Side-chain swaps in an antibody Fv against a GIY-YIG nuclease family protein

The starting design is an antibody Fv, modelled against a patch of strands, loops and helices on a GIY-YIG nuclease family protein from Bacteroidota. All structures and binding effects here come from computation, not from measurement.

Target sequence: MSYYVYILYSEVQDKYYIGSTQDVTERLDRHNSGKEKYISKYIPWNLVLSLEKETRSEAYQLEIKIKNLKREKLLKFIEKYK

Starting design: VH: QVQLQQSGAELVRPGASVTLSCKASGYGFPFNSVHWVKQTPVHGLEWIGTIYPNNGYIAYNQKFKGKAILTAGKSSSTAYMELRSLTSEDSAVYYCTGKYIHDEYWGQGTLVTVSA VL: DVVMTQTPLSLPVSLGDQASISCRSSQSLLENYEVTLLHWYLQKPGQSPNLLIYKVSNRASGVPDRFSGSGSGTDFTLKISRVEAEDLGVYFCSQKQGNTTTFGGGTKLEIK

In silico complex, binder last:
């Protein structure tokens, strides 16, 4: 069973979103469905990076670390692992 | 270095269709989105539409809906725009442009001339 | 659609002059968005447009600091503090709200 840390980009708001899941395709489809009022202004989200982890704890820890990066460092992180 | 390379100039007859291509050079298809832009002396720059190859989302300018059809081949790192039912009003230079992370790249443009 | 109106249409200058180009939107670009996606492009003769300023005031990579952008709401300005020969060409503003992009009509910067 694999766990994924993912980074999405909204071009319409110039905004990054970081999350973790077992199914990136399902989660992205849900974000882009238009049924989540609070994020509808960002649609469409585009997947920029997906990183596999063996455990939920490892994925969550990486998610937190990525969320704490300032934009410059986030972009360098994406470049490094893409 | 990521670059966008567009297909060559087209000389076509009214009523025909043409497909323009926009290929990312380098490794992979790096863009979140590919945008298509029309340039004429009369109307300047007009956005035609945007394709997001990784999620299949496509947005069109209403003016070009039915005129332009956007597709992409992820394995070929190429975006395509088909222009249908050509008229002299479709004669223009067409650009593709792509956003890679926070950089923006423009193709060199493709001249389409519709002549009877 | 949001209409972008650029003035002037032609801007003759002497090298070393300050130049100022205006872009006005038909509606505010602040509505329901966390960022103002107002950009400036320079198209030199025989070339495709190149990004100059993004998000109102940010210089793209490699753009000299003599270029500056400012504005908010409906009124936006591009300034060139000292025009050089390499700055000649046509300047376009653009805006994006949602998935819709519109461009200004262009301003030709040319020698007197």
């Amino acid at each position: 069973m694999s766990y994924y840390v993912y980074i999405l980009y909204s071009e319409v708001q110039d905004k990054y979103y970081i999350g973790s899941t077992q199914d990136v395709t399902e989660r992205l489809d849900r974000h882009n469905s238009g049924k989540e009022k609070y994020i509808s202004k960002y649609i469409p989200w585009n997947l920029v990076l997906s990183l596999e982890k063996e455990t939920r704890s490892e994925a969550y820890q990486l998610e937190i670390k990525i969320k704490n990066l300032k934009r410059e460092k986030l972009l360098k992180f994406i470049e490094k692992y893409k | 270095q990521v670059q966008l390379q567009q297909s060559g100039a087209e000389l076509v007859r009214p009523g025909a269709s043409v497909t323009l291509s926009c290929k990312a050079s380098g490794y992979g298809f790096p863009f979140n989105s590919v945008h298509w832009v029309k340039q004429t002396p009369v109307h300047g720059l007009e956005w035609i539409g945007t394709i997001y190859p990784n999620n299949g989302y496509i947005a069109y300018n209403q003016k070009f809906k039915g005129k332009a059809i956007l597709t992409a081949g992820k394995s070929s790192s190429t975006a395509y725009m088909e222009l249908r039912s050509l008229t002299s009003e479709d004669s223009a230079v067409y650009y593709c442009t792509g956003k890679y992370i926070h950089d923006e790249y423009w193709g060199q443009g493709t001249l389409v001339t519709v002549s009877a | 659609d949001v209409v972008m109106t650029q003035t002037p249409l032609s801007l003759p200058v002497s090298l070393g002059d300050q130049a100022s180009i205006s872009c006005r939107s038909s509606q505010s670009l602040l509505e329901n968005y966390e960022v103002t996606l107002l950009h400036w492009y320079l198209q030199k003769p025989g070339q495709s447009p190149n990004l100059l300023i993004y998000k109102v005031s940010n210089r793209a990579s490699g753009v000299p600091d003599r270029f500056s952008g400012s504005g908010s709401g409906t009124d936006f300005t591009l300034k060139i503090s000292r025009v050089e020969a390499e700055d000649l060409g046509v300047y376009f503003c653009s805006q994006k709200q949602g998935n819709t992009t519109t461009f200004g009509g262009g301003t030709k910067l040319e020698i007197k």

Residues are numbered sequentially along each chain. Target Glu11 takes hydrogen bonds from heavy-chain Ser33, His35 and Tyr52 and forms a salt bridge with light-chain Lys96. Heavy-chain Tyr52 and Tyr57 lie against target Pro44, while CDR-H3 reaches target Leu75, Ile78, Glu79 and Lys82. Light-chain Val35 covers target Gln13 and Asp14, and light-chain Lys55 pairs with that aspartate. This design is the first incumbent, the best so far, on which the next variant is built.

Variant 1. Heavy-chain Y52D replaces the CDR-H2 tyrosine that bonds to target Glu11 and rests on Pro44. The variant is predicted to bind far less strongly, and the incumbent stays. No reliable pose emerges. Aspartate probably suffers both from lacking a ring and from bringing negative charge near Glu11.

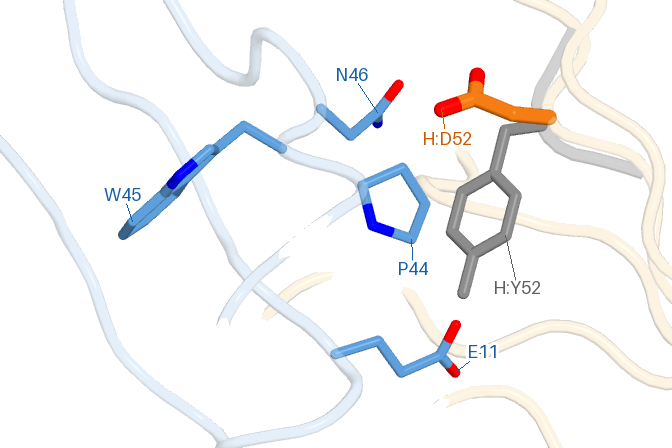
Heavy-chain Y52D on the earlier pose, with the old side chain gray, the new one orange, and target Glu11, Pro44, Trp45 and Asn46 blue. Throughout, dashed lines are the polar contacts of just the one model drawn; the text goes by what most predictions agree on, which may be fewer bonds.

Variant 2. Heavy-chain F31Y adds a hydroxyl to a CDR-H1 ring that has no lasting contact with the target. The computed result is tighter binding, and this variant becomes the incumbent. Tyr31 lies against target Leu28 and Leu47, and the main chain of Leu47 bonds both to that of Tyr31 and to heavy-chain Asn32. The loop seems to settle against the target strand, although these contacts reveal no direct role for the hydroxyl.

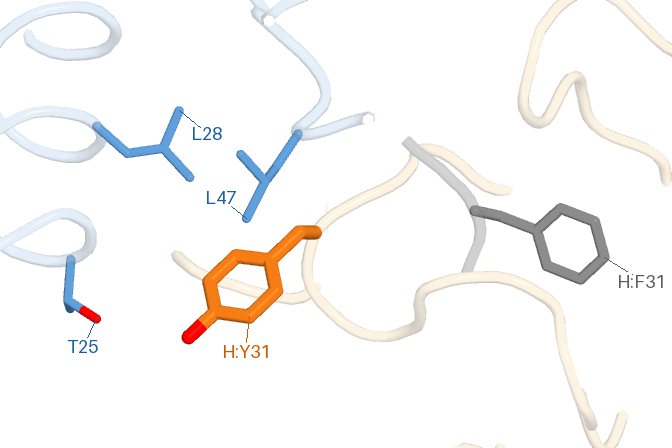
Heavy-chain F31Y by target Thr25, Leu28 and Leu47, with the old binder laid onto the new pose.

Variant 3. Light-chain G98S alters a CDR-L3 glycine that grazes target Val12. Against the incumbent, it is predicted to make a poorer binder, and it is dropped. Serine finds no stable contact, and light-chain Lys96 loses its packing against target Glu11 and Val12. The loop may need the backbone freedom of glycine.

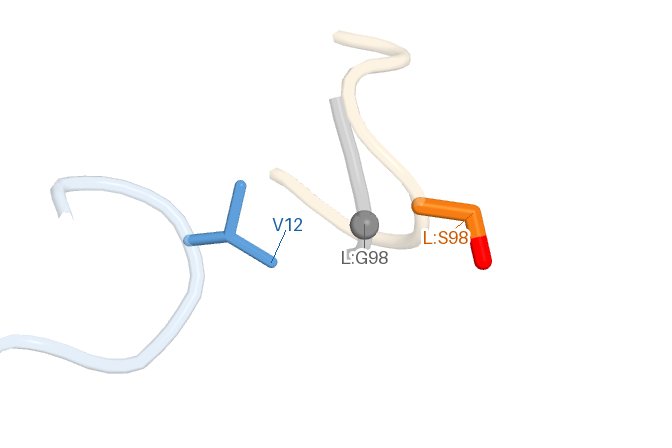
Light-chain G98S beside target Val12.

Variant 4. Heavy-chain Y100F removes the hydroxyl from a CDR-H3 ring that brushes target Leu47 and Val48. The takeaway is that predicted binding holds about steady, so the incumbent remains. Phenylalanine makes the same faint contacts, suggesting that the hydroxyl contributes little.

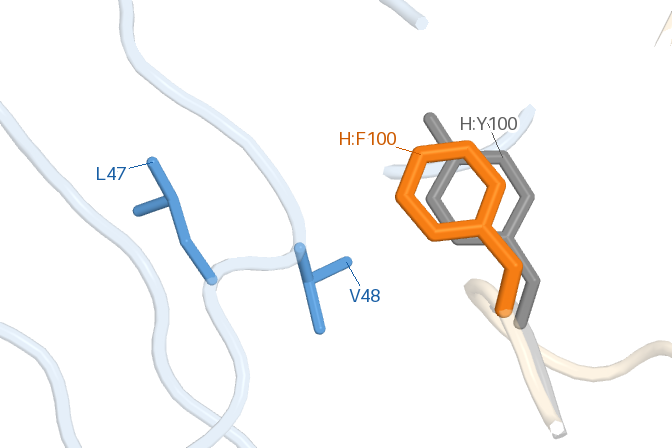
Heavy-chain Y100F beside target Leu47 and Val48.

Variant 5. Heavy-chain S33G/Y52D comes with light-chain L37A. In the incumbent, Ser33 bonds to target Asn46, Tyr52 engages target Asn32, Pro44 and Trp45, and Leu37 skims target Glu11, Val12 and Asp14. The set greatly weakens modelled binding and is discarded. The pose is uncertain. Y52D, already damaging alone, may be enough to explain the loss.

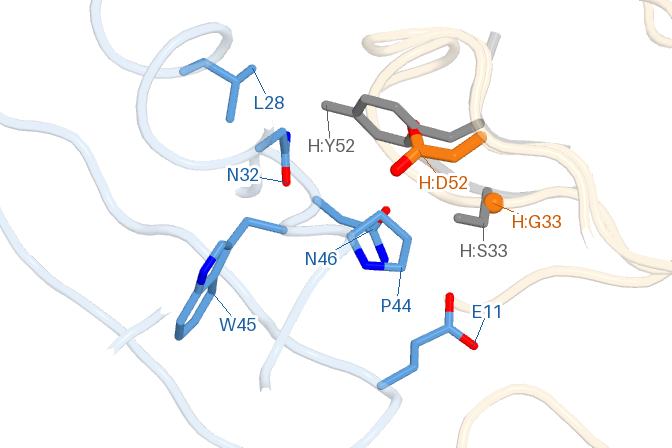
Heavy-chain S33G/Y52D on the earlier pose, near target Glu11, Asn32, Pro44, Trp45 and Asn46.

Variant 6. Heavy-chain Y31F is combined with light-chain Y33S/N99L. Tyr31 holds target Leu28 and Leu47, Tyr33 leans on target Gln13, and Asn99 just reaches target Val12, Ile43 and Pro44. The variant is expected to keep roughly the affinity of the incumbent, which stays. Phe31 retains the tyrosine's contacts, Ser33 lets go of Gln13, and Leu99 fits against Val12 and Pro44. Gains and losses may cancel.

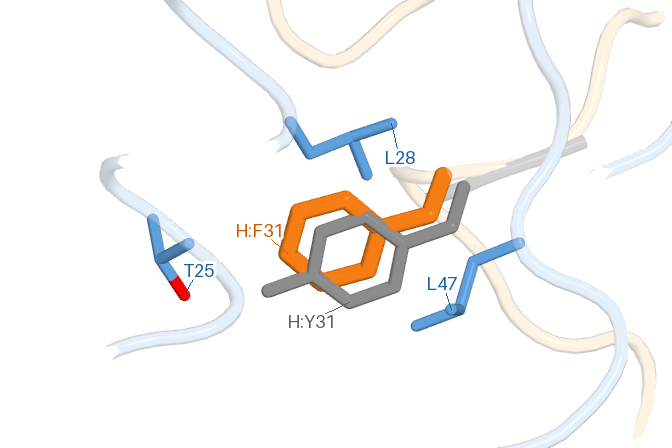
Heavy-chain Y31F with target Thr25, Leu28 and Leu47.

Variant 7. Heavy-chain Y52H changes the residue that covers target Pro44 and Trp45 and bonds to target Asn32 and the Trp45 backbone. In the model, the variant binds about as strongly, and it is not adopted. Histidine keeps the Pro44 contact and the backbone bond, so a smaller aromatic ring appears sufficient.

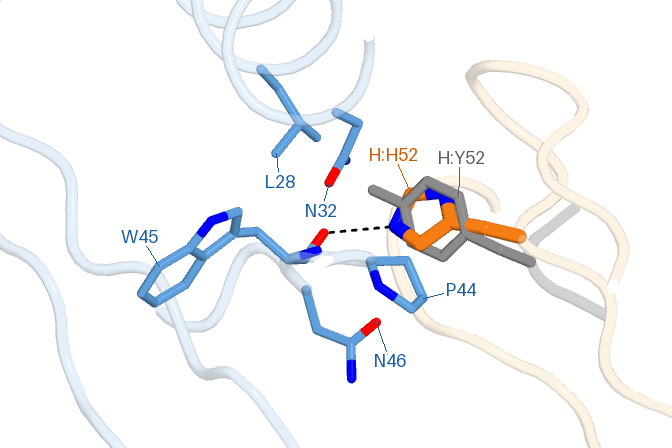
Heavy-chain Y52H among target Asn32, Pro44, Trp45 and Asn46.

Variant 8. Heavy-chain Y31F accompanies light-chain Y33F/K96G. Tyr31 contacts target Leu28 and Leu47, Tyr33 target Gln13, and Lys96 target Glu11 and Val12. Computation gives much weaker binding, and the incumbent stands. There is no dependable pose to inspect. Removing the lysine beside Glu11 is the most drastic change and a plausible cause, but it is not tested alone.

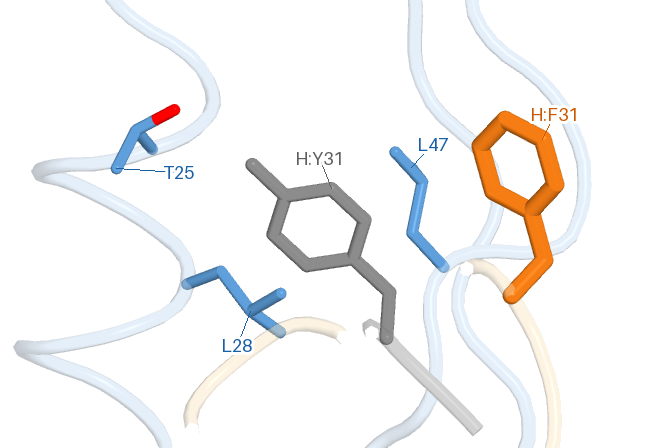
Heavy-chain Y31F near target Thr25, Leu28 and Leu47.

Variant 9. Heavy-chain Y100F/I101A is paired with light-chain G98Q. Ile101 presses on target Ile78 and Lys82, while Tyr100 lightly meets target Leu47 and Val48, and Gly98 grazes target Val12. The swaps are predicted to leave a far poorer binder than the incumbent and are set aside. No clear pose forms. Since Y100F alone is neutral, suspicion falls on the lost isoleucine bulk and the replaced glycine.

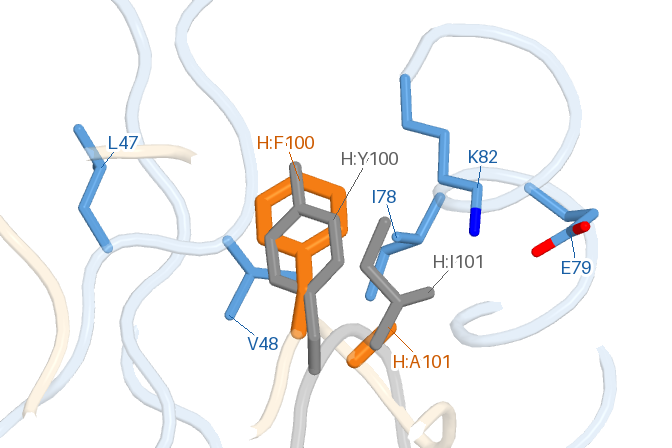
Heavy-chain Y100F/I101A with target Leu47, Val48, Ile78, Glu79 and Lys82.

Variant 10. Heavy-chain Y52N puts a small amide in place of the ring over target Pro44 and Trp45. Predicted binding deteriorates sharply, and the incumbent is kept. The variant has no convincing pose. Asparagine is uncharged and can form hydrogen bonds, so the contrast with histidine suggests that the ring itself matters.

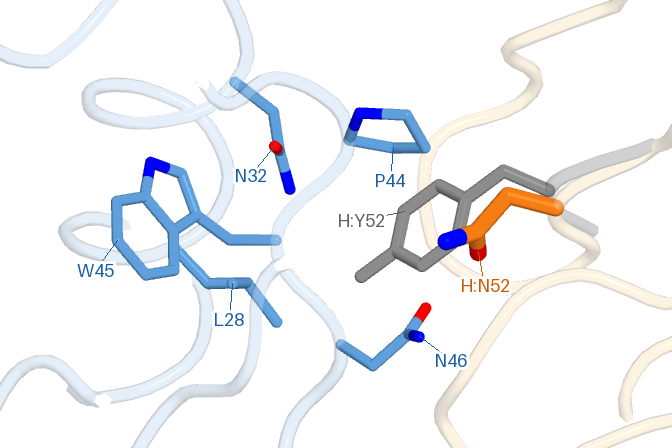
Heavy-chain Y52N on the earlier pose, by target Asn32, Pro44, Trp45 and Asn46.

Variant 11. Heavy-chain Y31H/Y57P/Y100H replaces tyrosines that respectively contact target Leu28 and Leu47, rest on Pro44, and brush Leu47 and Val48. The combination severely weakens computed binding and is dropped. Without a settled pose the cause is unclear, but proline removes an aromatic contact and may distort CDR-H2, while the histidines offer less hydrophobic surface.

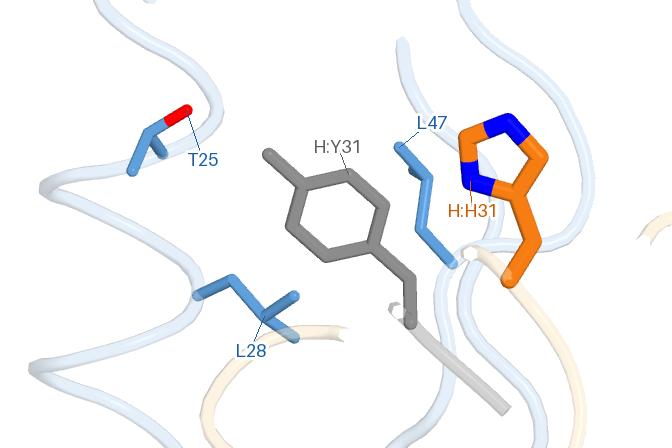
Heavy-chain Y31H beside target Thr25, Leu28 and Leu47.

Variant 12. Heavy-chain Y100N joins light-chain Y33E/L37R. Tyr100 sits loosely by target Leu47 and Val48, Tyr33 touches target Gln13, and Leu37 skims target Glu11, Val12 and Asp14. The variant is expected to lose much affinity and is not kept. Its pose is unresolved. Although arginine might seem suited to the acidic loop, all three swaps trade nonpolar surface for polar groups that may be costly to bury.

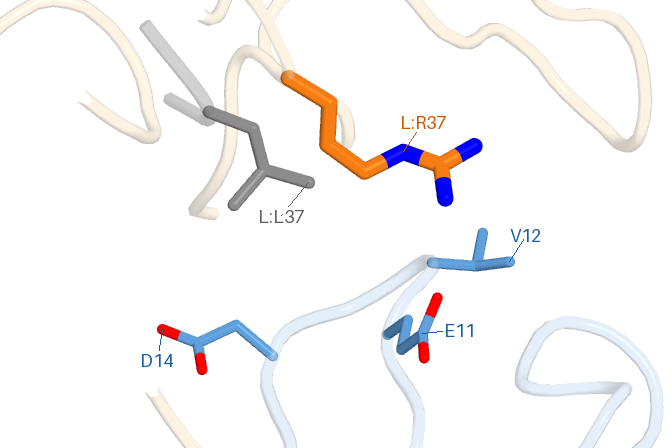
Light-chain L37R with target Glu11, Val12 and Asp14.

Variant 13. Heavy-chain N32L/Y100F comes with light-chain L37F. Heavy-chain Asn32 touches target Asn46 and bonds to the Leu47 backbone. Tyr100 only brushes that strand, as Leu37 does the target's Glu11 loop. The variant is predicted to bind far more strongly and becomes the incumbent. Phe100 now packs against target Val48, Ile78 and Lys82, and Phe37 against target Val12, Gln13 and Asp14, while Leu32 hardly reaches Asn46. Heavy-chain Tyr31 gives up target Leu28 and its bond to Leu47, gaining Val48 and a backbone bond to Asn46. Fuller packing on two patches probably explains the gain, though no single swap can be credited.

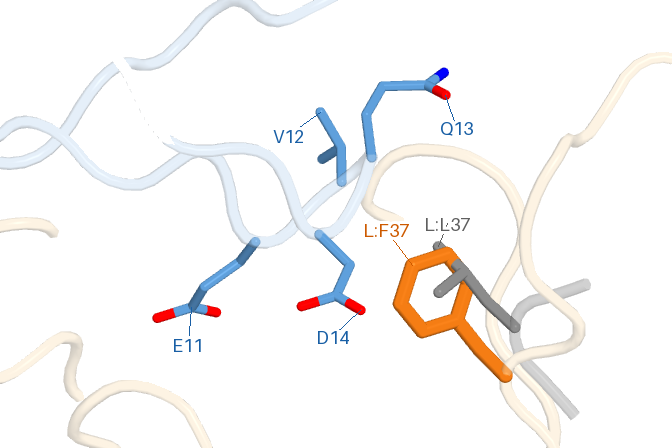
Light-chain L37F with target Glu11, Val12, Gln13 and Asp14.

Variant 14. Heavy-chain Y52G deletes a side chain that now bonds to target Glu11 and lies against Glu11, Pro44 and Asn46. The computed outcome is much weaker binding, so the incumbent holds. Glycine scarcely reaches Pro44, and heavy-chain Ser33 and Asn55 lose their bonds to target Glu11 and Trp45. The ring apparently helps position its neighbors too.

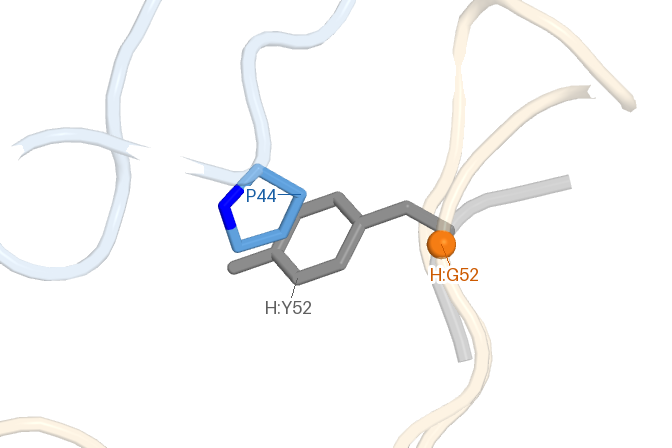
Heavy-chain Y52G by target Pro44, with the old binder laid onto the new pose.

Variant 15. Light-chain Y33Q replaces a CDR-L1 tyrosine that now only grazes target Gln13. It is predicted to leave binding essentially unchanged, and it is not carried forward. Glutamine makes no persistent contact, as befits a peripheral position.

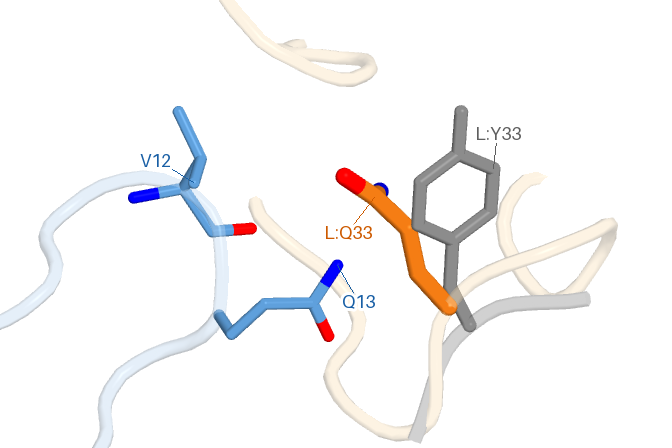
Light-chain Y33Q near target Val12 and Gln13.

Variant 16. Heavy-chain S33N/F100I/D103G alters the serine bonded to target Glu11, the ring on target Val48, Ile78 and Lys82, and an aspartate close to target Glu79. Modelled binding deteriorates greatly, and the incumbent remains. No trustworthy pose results. Any relief of charge repulsion is presumably outweighed by crowding at Glu11, loss of the flat ring or a looser CDR-H3.

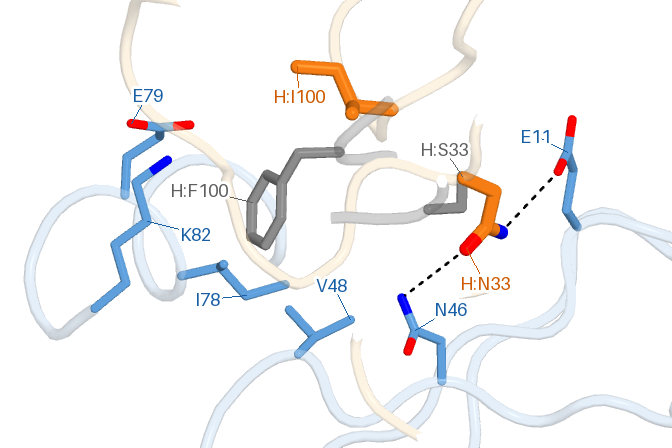
Heavy-chain S33N/F100I with target Glu11, Asn46, Val48, Ile78, Glu79 and Lys82.

Variant 17. Light-chain N99L changes a CDR-L3 residue in slight contact with target Val12 and Pro44. It has no appreciable effect on predicted binding, and the incumbent stays. Leucine packs against both residues, and heavy-chain Lys99 gains a salt bridge to target Glu11, but heavy-chain Tyr52 loses its packing there, perhaps offsetting the gains.

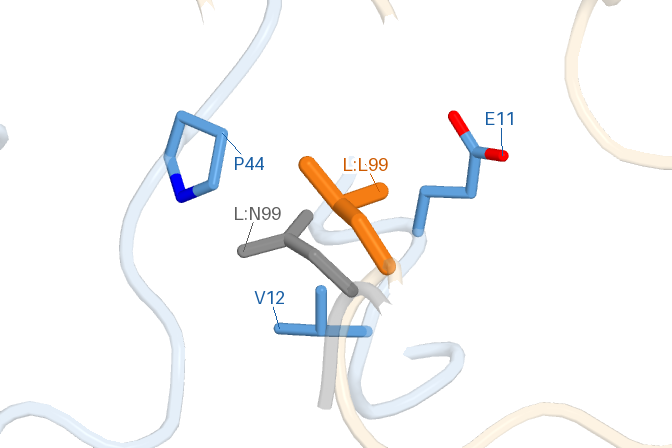
Light-chain N99L with target Glu11, Val12 and Pro44.

Variant 18. Heavy-chain Y31R/S33K is combined with light-chain F37N. Tyr31 lies along target Asn46 to Val48, Ser33 bonds to target Glu11, and Phe37 covers target Val12 to Asp14. The variant is expected to lose a great deal of affinity and is discarded. It has no well-defined pose. Lysine may be too long for the serine's place despite its complementary charge, and two packing rings disappear as well.

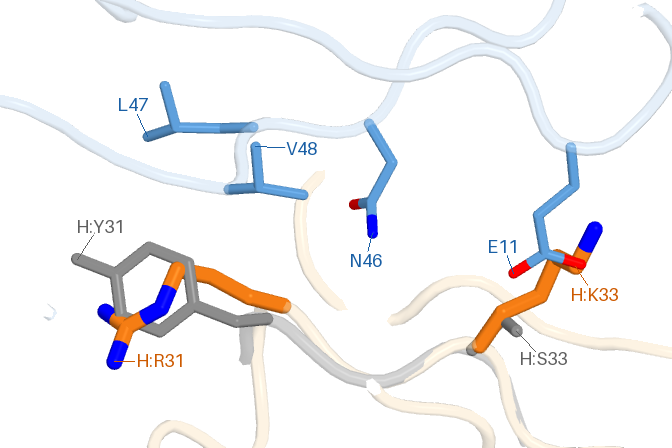
Heavy-chain Y31R/S33K on the earlier pose, by target Glu11, Asn46, Leu47 and Val48.

The best design overall is variant 13, which carries heavy-chain F31Y/N32L/Y100F and light-chain L37F. Its interface is modelled with confidence, and it is predicted to bind far better than the starting design.

Final design: VH: QVQLQQSGAELVRPGASVTLSCKASGYGFPYLSVHWVKQTPVHGLEWIGTIYPNNGYIAYNQKFKGKAILTAGKSSSTAYMELRSLTSEDSAVYYCTGKFIHDEYWGQGTLVTVSA VL: DVVMTQTPLSLPVSLGDQASISCRSSQSLLENYEVTFLHWYLQKPGQSPNLLIYKVSNRASGVPDRFSGSGSGTDFTLKISRVEAEDLGVYFCSQKQGNTTTFGGGTKLEIK

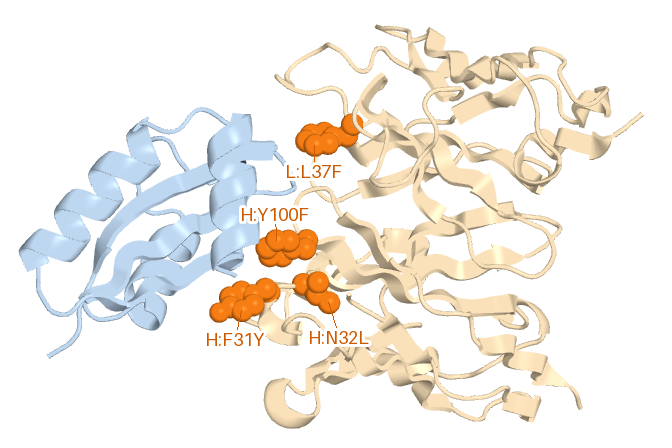
The whole final complex, with the target pale blue, the binder pale orange, and side chains that differ from the start as orange spheres.

The predictions favor a binder that surrounds target Glu11 with hydrogen bonds and covers the nearby surface with rings. Heavy-chain Ser33, His35 and Tyr52 supply those bonds, while light-chain Lys96 holds the Glu11 backbone and light-chain Lys55 pairs with target Asp14. The clearest preference is for an aromatic ring at heavy-chain 52, over target Pro44, where tyrosine or histidine serves. Also favored are heavy-chain Tyr31 along the target's Leu47 strand, heavy-chain Phe100 and Ile101 against target Val48 and Ile78, and light-chain Phe37 over target Val12 to Asp14. The two phenylalanines show their benefit only as a set with heavy-chain Leu32.

The predictions argue against aspartate, asparagine or glycine at heavy-chain 52, and against replacing light-chain Gly98. Less certainly, because the swaps come in groups, they disfavor removing light-chain Lys96 or putting small, polar or charged residues at the main packing positions. Light-chain 33 and 99 tolerate glutamine and leucine respectively, with no predicted gain.